# Mutating a minibinder against an Hsp90 activator homologue

The starting design was a 94-residue minibinder that lay with its first and third helices against the target, an Activator of Hsp90 ATPase homologue 1/2-like C-terminal domain-containing protein from Acidimicrobiales. All structures and binding effects here were computed, not measured.

Target sequence: MTDLAHGTVVVDRHYPHPPTAVFAAYSDIEQRSAWSAPSDAEELVFDSHDFRIGGADEFRCGLKGNLVFAGTTRYEQIVDGSLIVFTETVSMNGDLRAVSLVTWHVEADGDGSKLTITDQVTSFGGPDEIEGHRAGYTGILDQLDRFLSTSR

Starting design: GLDEKLEEKFHELAPHFSMFEGSVENLIRRHGLSEEQAEELVEFAEEKLVETVAEADPDVDPVDILQIAFNLVEEKVEEMLSSSGGSSSRKRKR

Structure prediction before any mutation:
């Protein structure tokens, strides 16, 4: 099953919170679990997690009650408060759909932060599924905004 | 016109179609539906997605539209399974 496509997705968002708070939202598993689903209709569950260079996460996600996606994140670089780089595979119903090199970059931006997510992706489900990645990241950034706003 | 508005709303959903289709496929596999039941379910799912898009308020999140449609698909599966025994069902409306 190959509809091979390549692309780079870049999304960013400003948050009126310090870089340490934005980074902690990812690095603290209890916080990350609260906002990692891209929408209220979706759910993401970590089956295992290990946030360190050389560590890995295993997760499942999708519509509530029907988590058809499964993924593995493997951390390649972490600079505390600033940078997270990982490789990631995503499967749907057991079929590999994407392999990505993903960067989360947090920078100070005035009294707040700028978070940039860059996903360099090889898709096996065609170019339309790369747009699915963009939609997912946009949703995640919205959920993170809501999380930071209610937690602070 | 109206058809153009519906097409625009449907295009907002396009990035999520893989998830919706994969979710329907998962229901088919998980419940061991027959080929005939699977074909019926896919047709039903397509019909309900279009209907849900057409009826949704403009401000509803695209993924919420998918969840509404998917809930109806789940209900349809339960109906199919309840009547699959033949002898346990007096009426065959699906």
């Amino acid at each position: 099953m190959t509809d091979l496509a390549h692309g780079t997705v870049v999304v960013d968002r400003h948050y009126p919170h310090p870089p340490t708070a934005v980074f902690a939202a990812y690095s603290d598993i209890e916080q990350r679990s609260a906002w990692s689903a891209p929408s209220d209709a979706e759910e993401l569950v970590f089956d295992s997690h290990d946030f360190r260079i050389g560590g890995a996460d295993e997760f499942r996600c999708g519509l509530k009650g029907n988590l058809v996606f499964a993924g593995t994140t493997r951390y390649e670089q972490i600079v505390d408060g600033s940078l997270i780089v990982f490789t990631e595979t995503v499967s749907m119903n057991g079929d590999l759909r994407a392999v990505s090199l993903v960067t989360w970059h947090v920078e100070a931006d005035g009294d707040g932060s700028k978070l940039t997510i860059t996903d360099q992706v090889t898709s096996f489900g065609g170019p339309d599924e790369i747009e699915g990645h963009r939609a997912g990241y946009t949703g995640i950034l919205d959920q993170l905004d809501r999380f930071l706003s209610t937690s602070r | 016109g109206l058809d153009e508005k519906l097409e625009e709303k449907f295009h907002e959903l396009a990035p999520h179609f893989s998830m919706f289709e994969g979710s329907v496929e998962n229901l088919i596999r998980r419940h061991g539906l027959s080929e005939e039941q699977a074909e019926e379910l896919v047709e039903f799912a397509e019909e309900k997605l279009v209907e849900t898009v057409a009826e949704a308020d403009p401000d509803v999140d695209p993924v919420d539209i998918l969840q509404i449609a998917f809930n109806l698909v789940e209900e349809k599966v339960e109906e199919m399974l309840s009547s699959s025994g033949g002898s346990s069902s007096r009426k065959r409306k699906r």

On binder helix 1, M19 nestled against target E42, G62, L63 and F69. Around it, hydrogen bonds linked S18 to target E129, S23 to target N66, and G22, N26 and R29 to target N93. On helix 3, V63 rested on target E42, Q67 on target A41, and F70 on target L63 and N66.

## Trial 1: Q67L

With Q67L, the binder was predicted to grip the target better. The glutamine on helix 3 had leaned only on target A41, whereas leucine also reached target L63. A nonpolar side chain probably suited this nonpolar patch better than an amide. Binder P15 and V63 also gained contact with target A135 and A41, respectively. This variant became the running best.

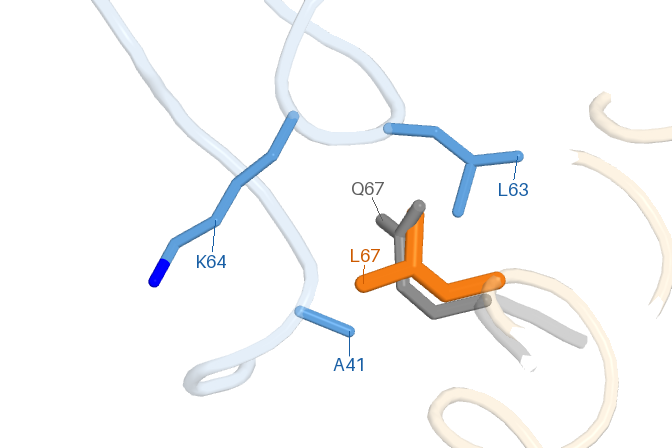
Q67L, with the old side chain in gray, the new in orange, and target A41, L63 and K64 in blue. Here and below, any dashes link polar atoms that lie close in one sampled model; a bond that most other predictions lack is treated as absent in the text.

## Trial 2: E25S+L67G

With E25S+L67G, the binder was expected to bind less avidly than the running best. Serine lost helix 1's faint touch between E25 and target N93, and glycine only grazed target A41 and L63. Stripping away leucine's packing and loosening helix 3 seemed the likelier cause, although the mutations were not tested separately. Both were dropped.

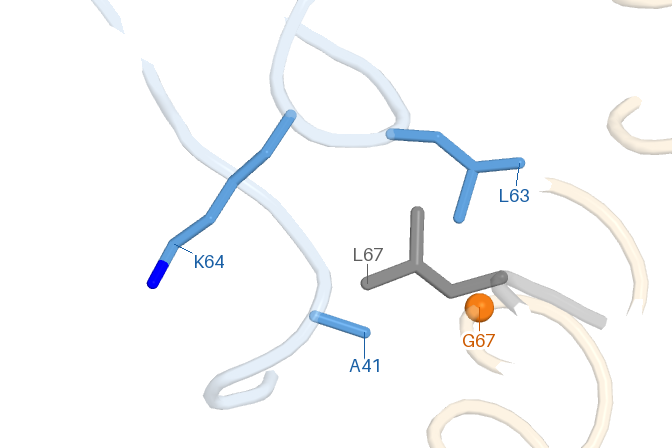
L67G beside target A41, L63 and K64.

## Trial 3: V77A

For the V77A variant, modelled binding stayed about the same. Neither valine nor the smaller alanine made lasting contact with the target from this part of helix 3, so there was presumably little to lose. V77 stayed.

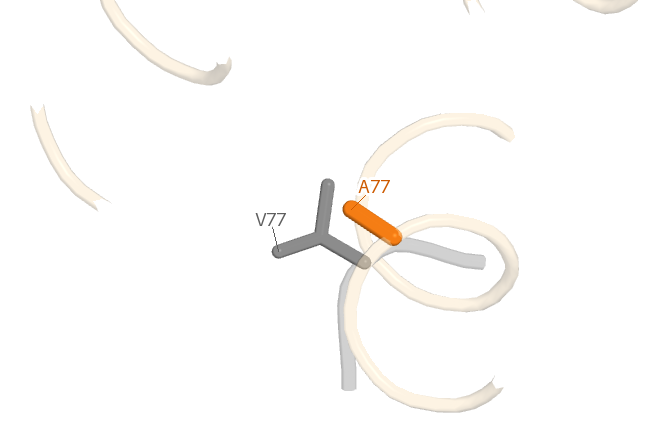
V77A, with no target residue close enough to draw.

## Trial 4: R30D

Against R30D, the running best remained the better predicted binder. Arginine on helix 1 had brushed target loop residues G65 and N66, which the shorter, negative aspartate no longer did. Hydrogen bonds shifted elsewhere, including loss of the one from binder S18 to target E129, suggesting an indirect effect.

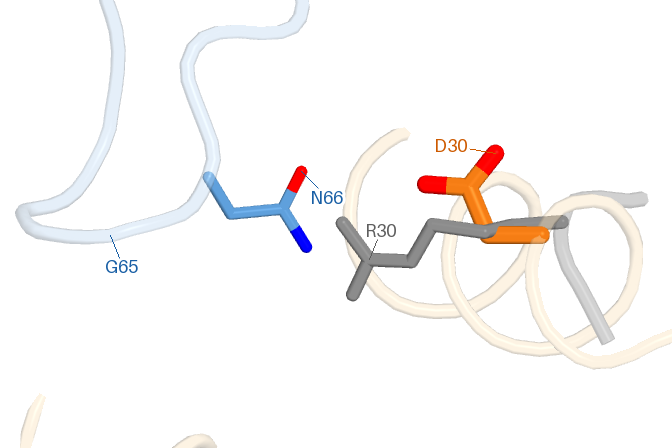
R30D near target G65 and N66.

## Trial 5: V63Y

With V63Y, the binder's computed grip was far worse. The compact valine on helix 3 had fitted against target A41 and E42; tyrosine met P38, S39 and E42 instead. Binder M19 lost target G62, and binder L67 lost target L63, as though the bulky ring had wedged the surfaces apart. Valine was retained.

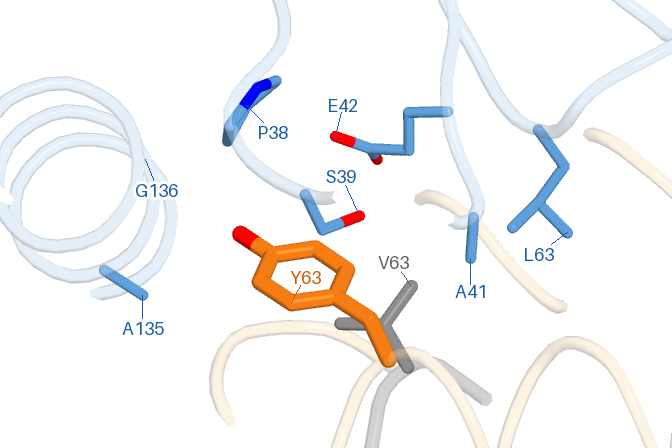
V63Y among target P38, S39, A41 and E42.

## Trial 6: E25Q+F70Y

With E25Q+F70Y, the binder was expected to bind much as before. Binder position 25 still only skimmed target N93. Tyrosine kept phenylalanine's packing against target L63 and N66 and added a hydrogen bond to N66, perhaps merely replacing one with water. Neither mutation was kept.

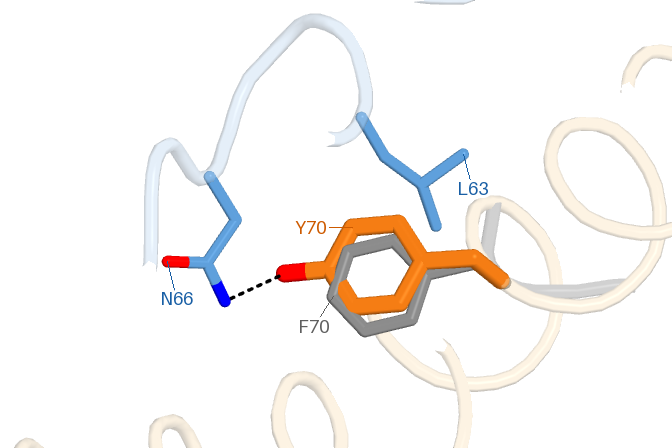
F70Y beside target L63 and N66.

## Trial 7: A54E

For the A54E variant, predicted binding was essentially unchanged. This helix 2 position held no persistent target contact before or after, leaving the new charge without a partner across the interface. The mutation was set aside.

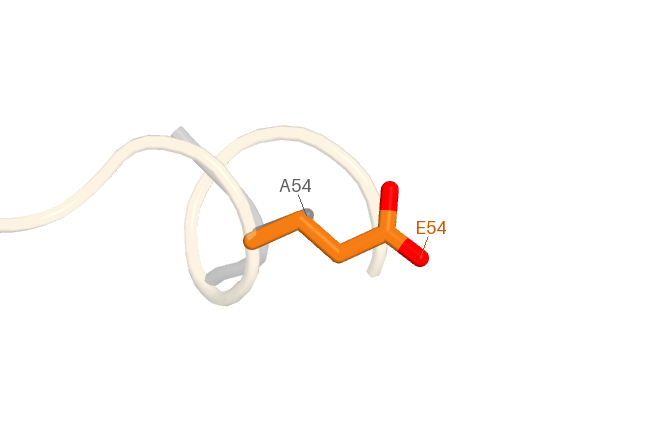
A54E, with no target residue within drawing range.

## Trial 8: L67I

Against L67I, the running best was computed to be by far the better binder. Isoleucine still met target A41 and L63, so its own contacts did not explain the drop. Its branching near the backbone may have nudged the helices: binder V63 lost target A41, and S18 lost its hydrogen bond to target E129.

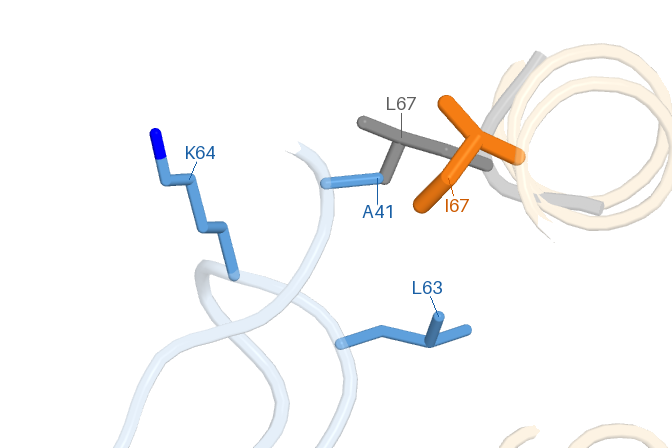
L67I next to target A41, L63 and K64.

## Trial 9: S23W+N26I

With S23W+N26I, the binder was predicted to grip far worse. These helix 1 positions had hydrogen-bonded to target N66 and N93. Now the pose shifted, placing tryptophan on target M92 and isoleucine on target D95 and R97, while binder S18 left target E129. The added nonpolar bulk probably did not fit the original seat. The pair was discarded.

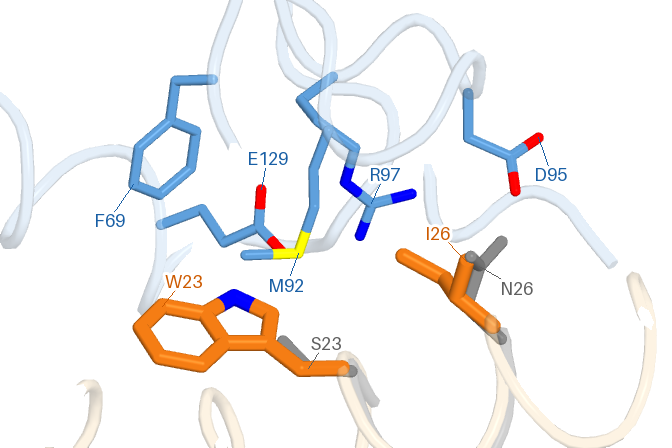
S23W+N26I near target M92, D95 and R97, with the old binder laid onto the new pose.

## Trial 10: M19Q

With M19Q, the binder was expected to bind less avidly. Glutamine kept contact with target F69 and hydrogen-bonded to the backbone of target L63, but gave up methionine's packing on target E42, G62 and L63. The polar bond apparently could not repay the loss of a snug nonpolar fit, and M19 stayed.

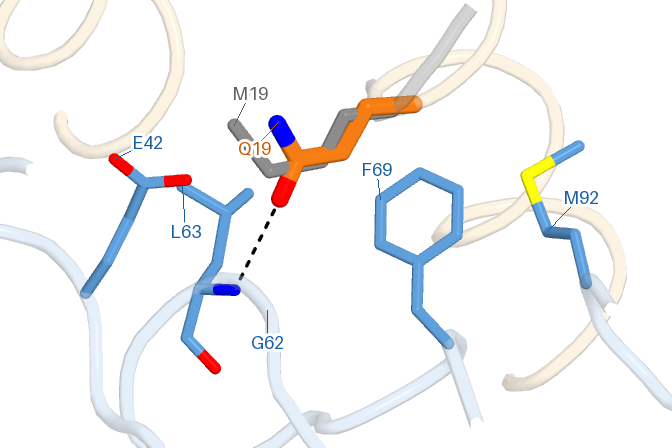
M19Q among target E42, G62, L63 and F69.

## Trial 11: N26Q+D64E

For the N26Q+D64E variant, modelled binding held roughly level. Both mutations lengthened a side chain while preserving its chemistry. Q26 still lay against target V68 and traded the hydrogen bond to target N93 for packing, while position 64 on helix 3 continued to graze target A41. Neither was carried forward.

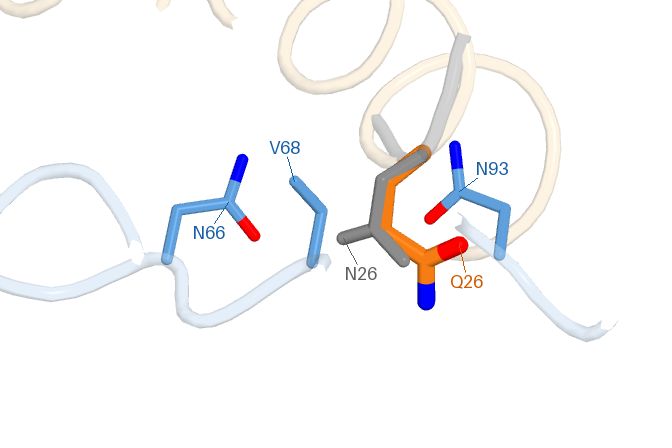
N26Q beside target N66, V68 and N93.

## Trial 12: L72H

With L72H, the running best was about matched in predicted binding and kept its place. Although on helix 3, neither leucine nor the more polar histidine steadily engaged the target, which probably explained the tolerance.

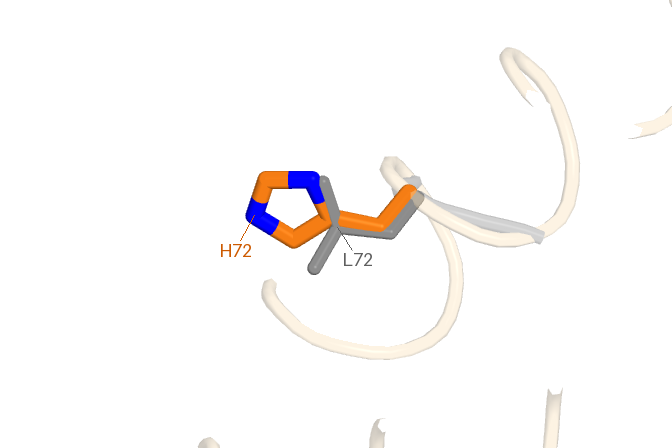
L72H, with no target residue near enough to show.

## Trial 13: V63W

With V63W, the modelled grip was far worse. Tryptophan contacted target S39 and E42, even hydrogen-bonding to E42, but lacked valine's contact with target A41. As with tyrosine, binder P15 lost target A135, reinforcing the inference that a large ring crowded this site. The mutation was rejected.

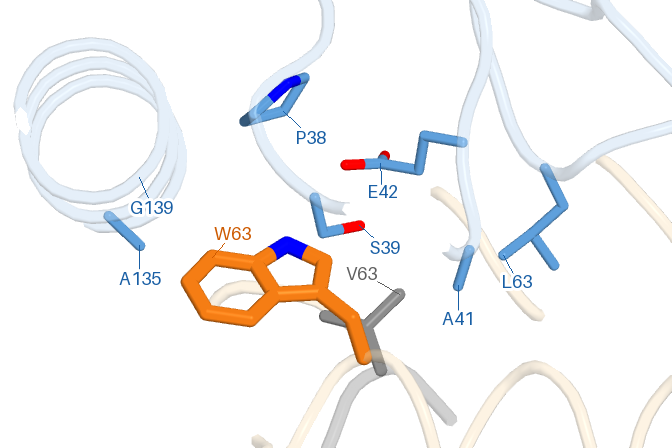
V63W among target S39, A41 and E42.

## Trial 14: P15Y+R29M

With P15Y+R29M, the binder was expected to bind far less avidly. On helix 1, proline had rested on target A135, whereas tyrosine scarcely reached target G132. Methionine touched target N93 but could not reproduce arginine's hydrogen bond to that backbone or its salt bridge to target D95. Binder S18 also lost target E129. Either mutation could have been responsible, and both were dropped.

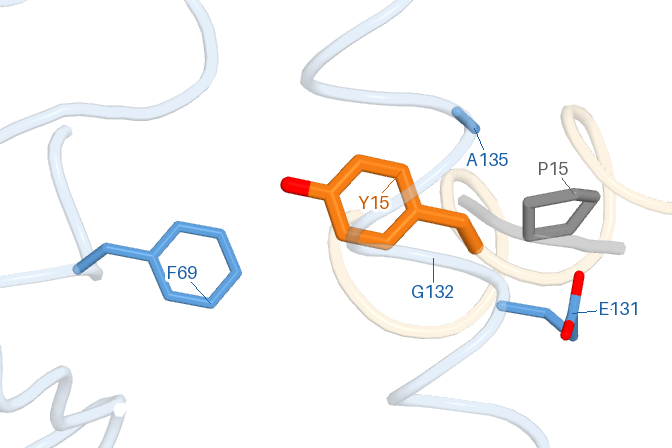
P15Y near target E131, G132 and A135.

## Trial 15: A14R+F70L

For the A14R+F70L variant, predicted binding improved. Alanine on helix 1 had made no stable target contact, but the long, positive arginine packed against target D128 and formed a salt bridge with it. Leucine preserved phenylalanine's contacts with target L63 and N66. Nearby, binder L66 settled onto target L63 and E74 hydrogen-bonded to target N66, although S23 and N26 lost their hydrogen bonds to the target. Charge pairing, closer packing or both may have helped. The pair joined Q67L in the running best.

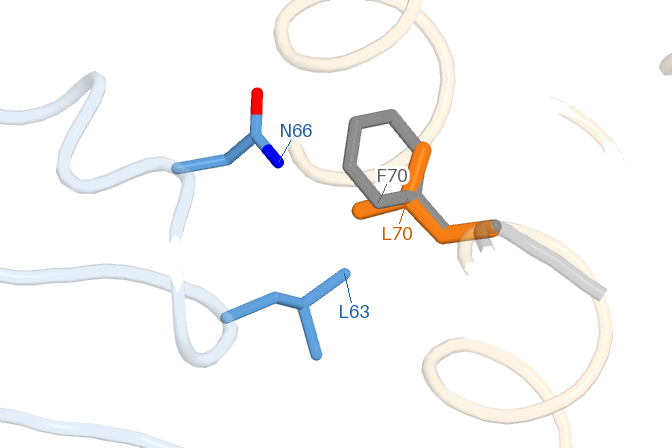
F70L against target L63 and N66.

## Trial 16: E7Q+L66A

Against E7Q+L66A, the running best remained the stronger predicted binder. Position 7 on helix 1 had no lasting target contact either way. Alanine on helix 3 still touched target L63, but with less nonpolar surface to offer, and binder R14 lost its packing on target D128. The trimmed leucine was the likelier cause, though it was not tested alone.

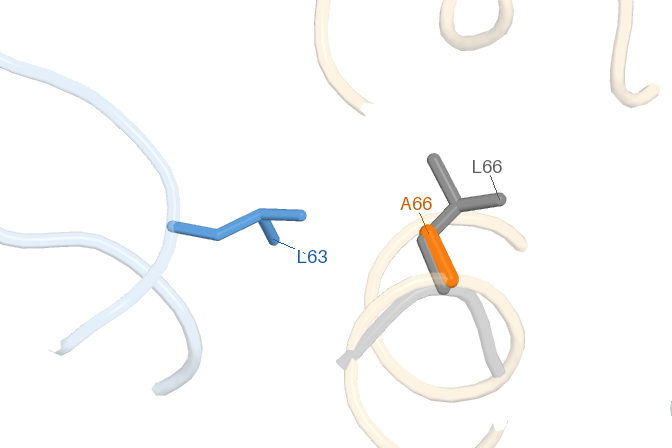
L66A beside target L63.

## The final design: A14R+Q67L+F70L

The best design overall carried A14R+Q67L+F70L. It was predicted to bind better than the starting design, and its interface was modelled with confidence.

Final sequence: GLDEKLEEKFHELRPHFSMFEGSVENLIRRHGLSEEQAEELVEFAEEKLVETVAEADPDVDPVDILLIALNLVEEKVEEMLSSSGGSSSRKRKR

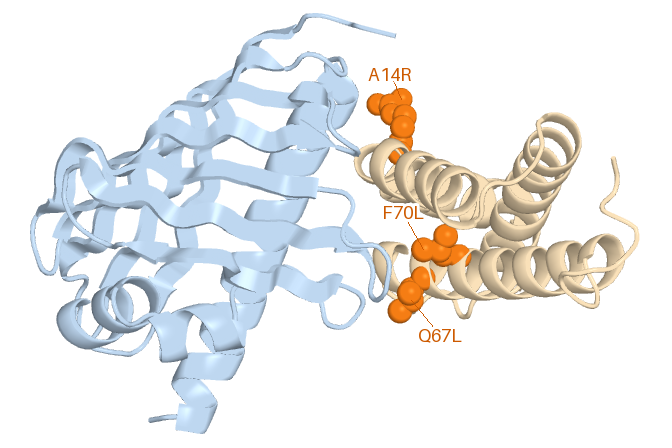
The final complex, with the target pale blue, the binder pale orange, and the A14R, Q67L and F70L side chains as orange spheres.

## What this target wants from a binder

The predictions favored a nonpolar core around target A41, L63 and F69: methionine at binder position 19, compact valine at 63, leucine at 67 and probably leucine at 66. Position 70 accommodated an aromatic ring or leucine, the latter tested only alongside R14.

Around that core, the favored design offered polar partners: R14 for target D128, S18 for target E129, the G22 backbone for target N93, and E74 for target N66. Every variant that lost the S18 hydrogen bond had weaker predicted binding, whereas the bond from N26 to target N93 appeared dispensable.

On the binder, the predictions argued against large rings at 63, isoleucine at 67, glutamine at 19 or 67, and aspartate at 30. Paired mutations also cautioned against glycine at 67, nonpolar bulk at 23 and 26, and replacing P15 and R29 together. An extra hydrogen bond did not make up for disturbing the core's fit.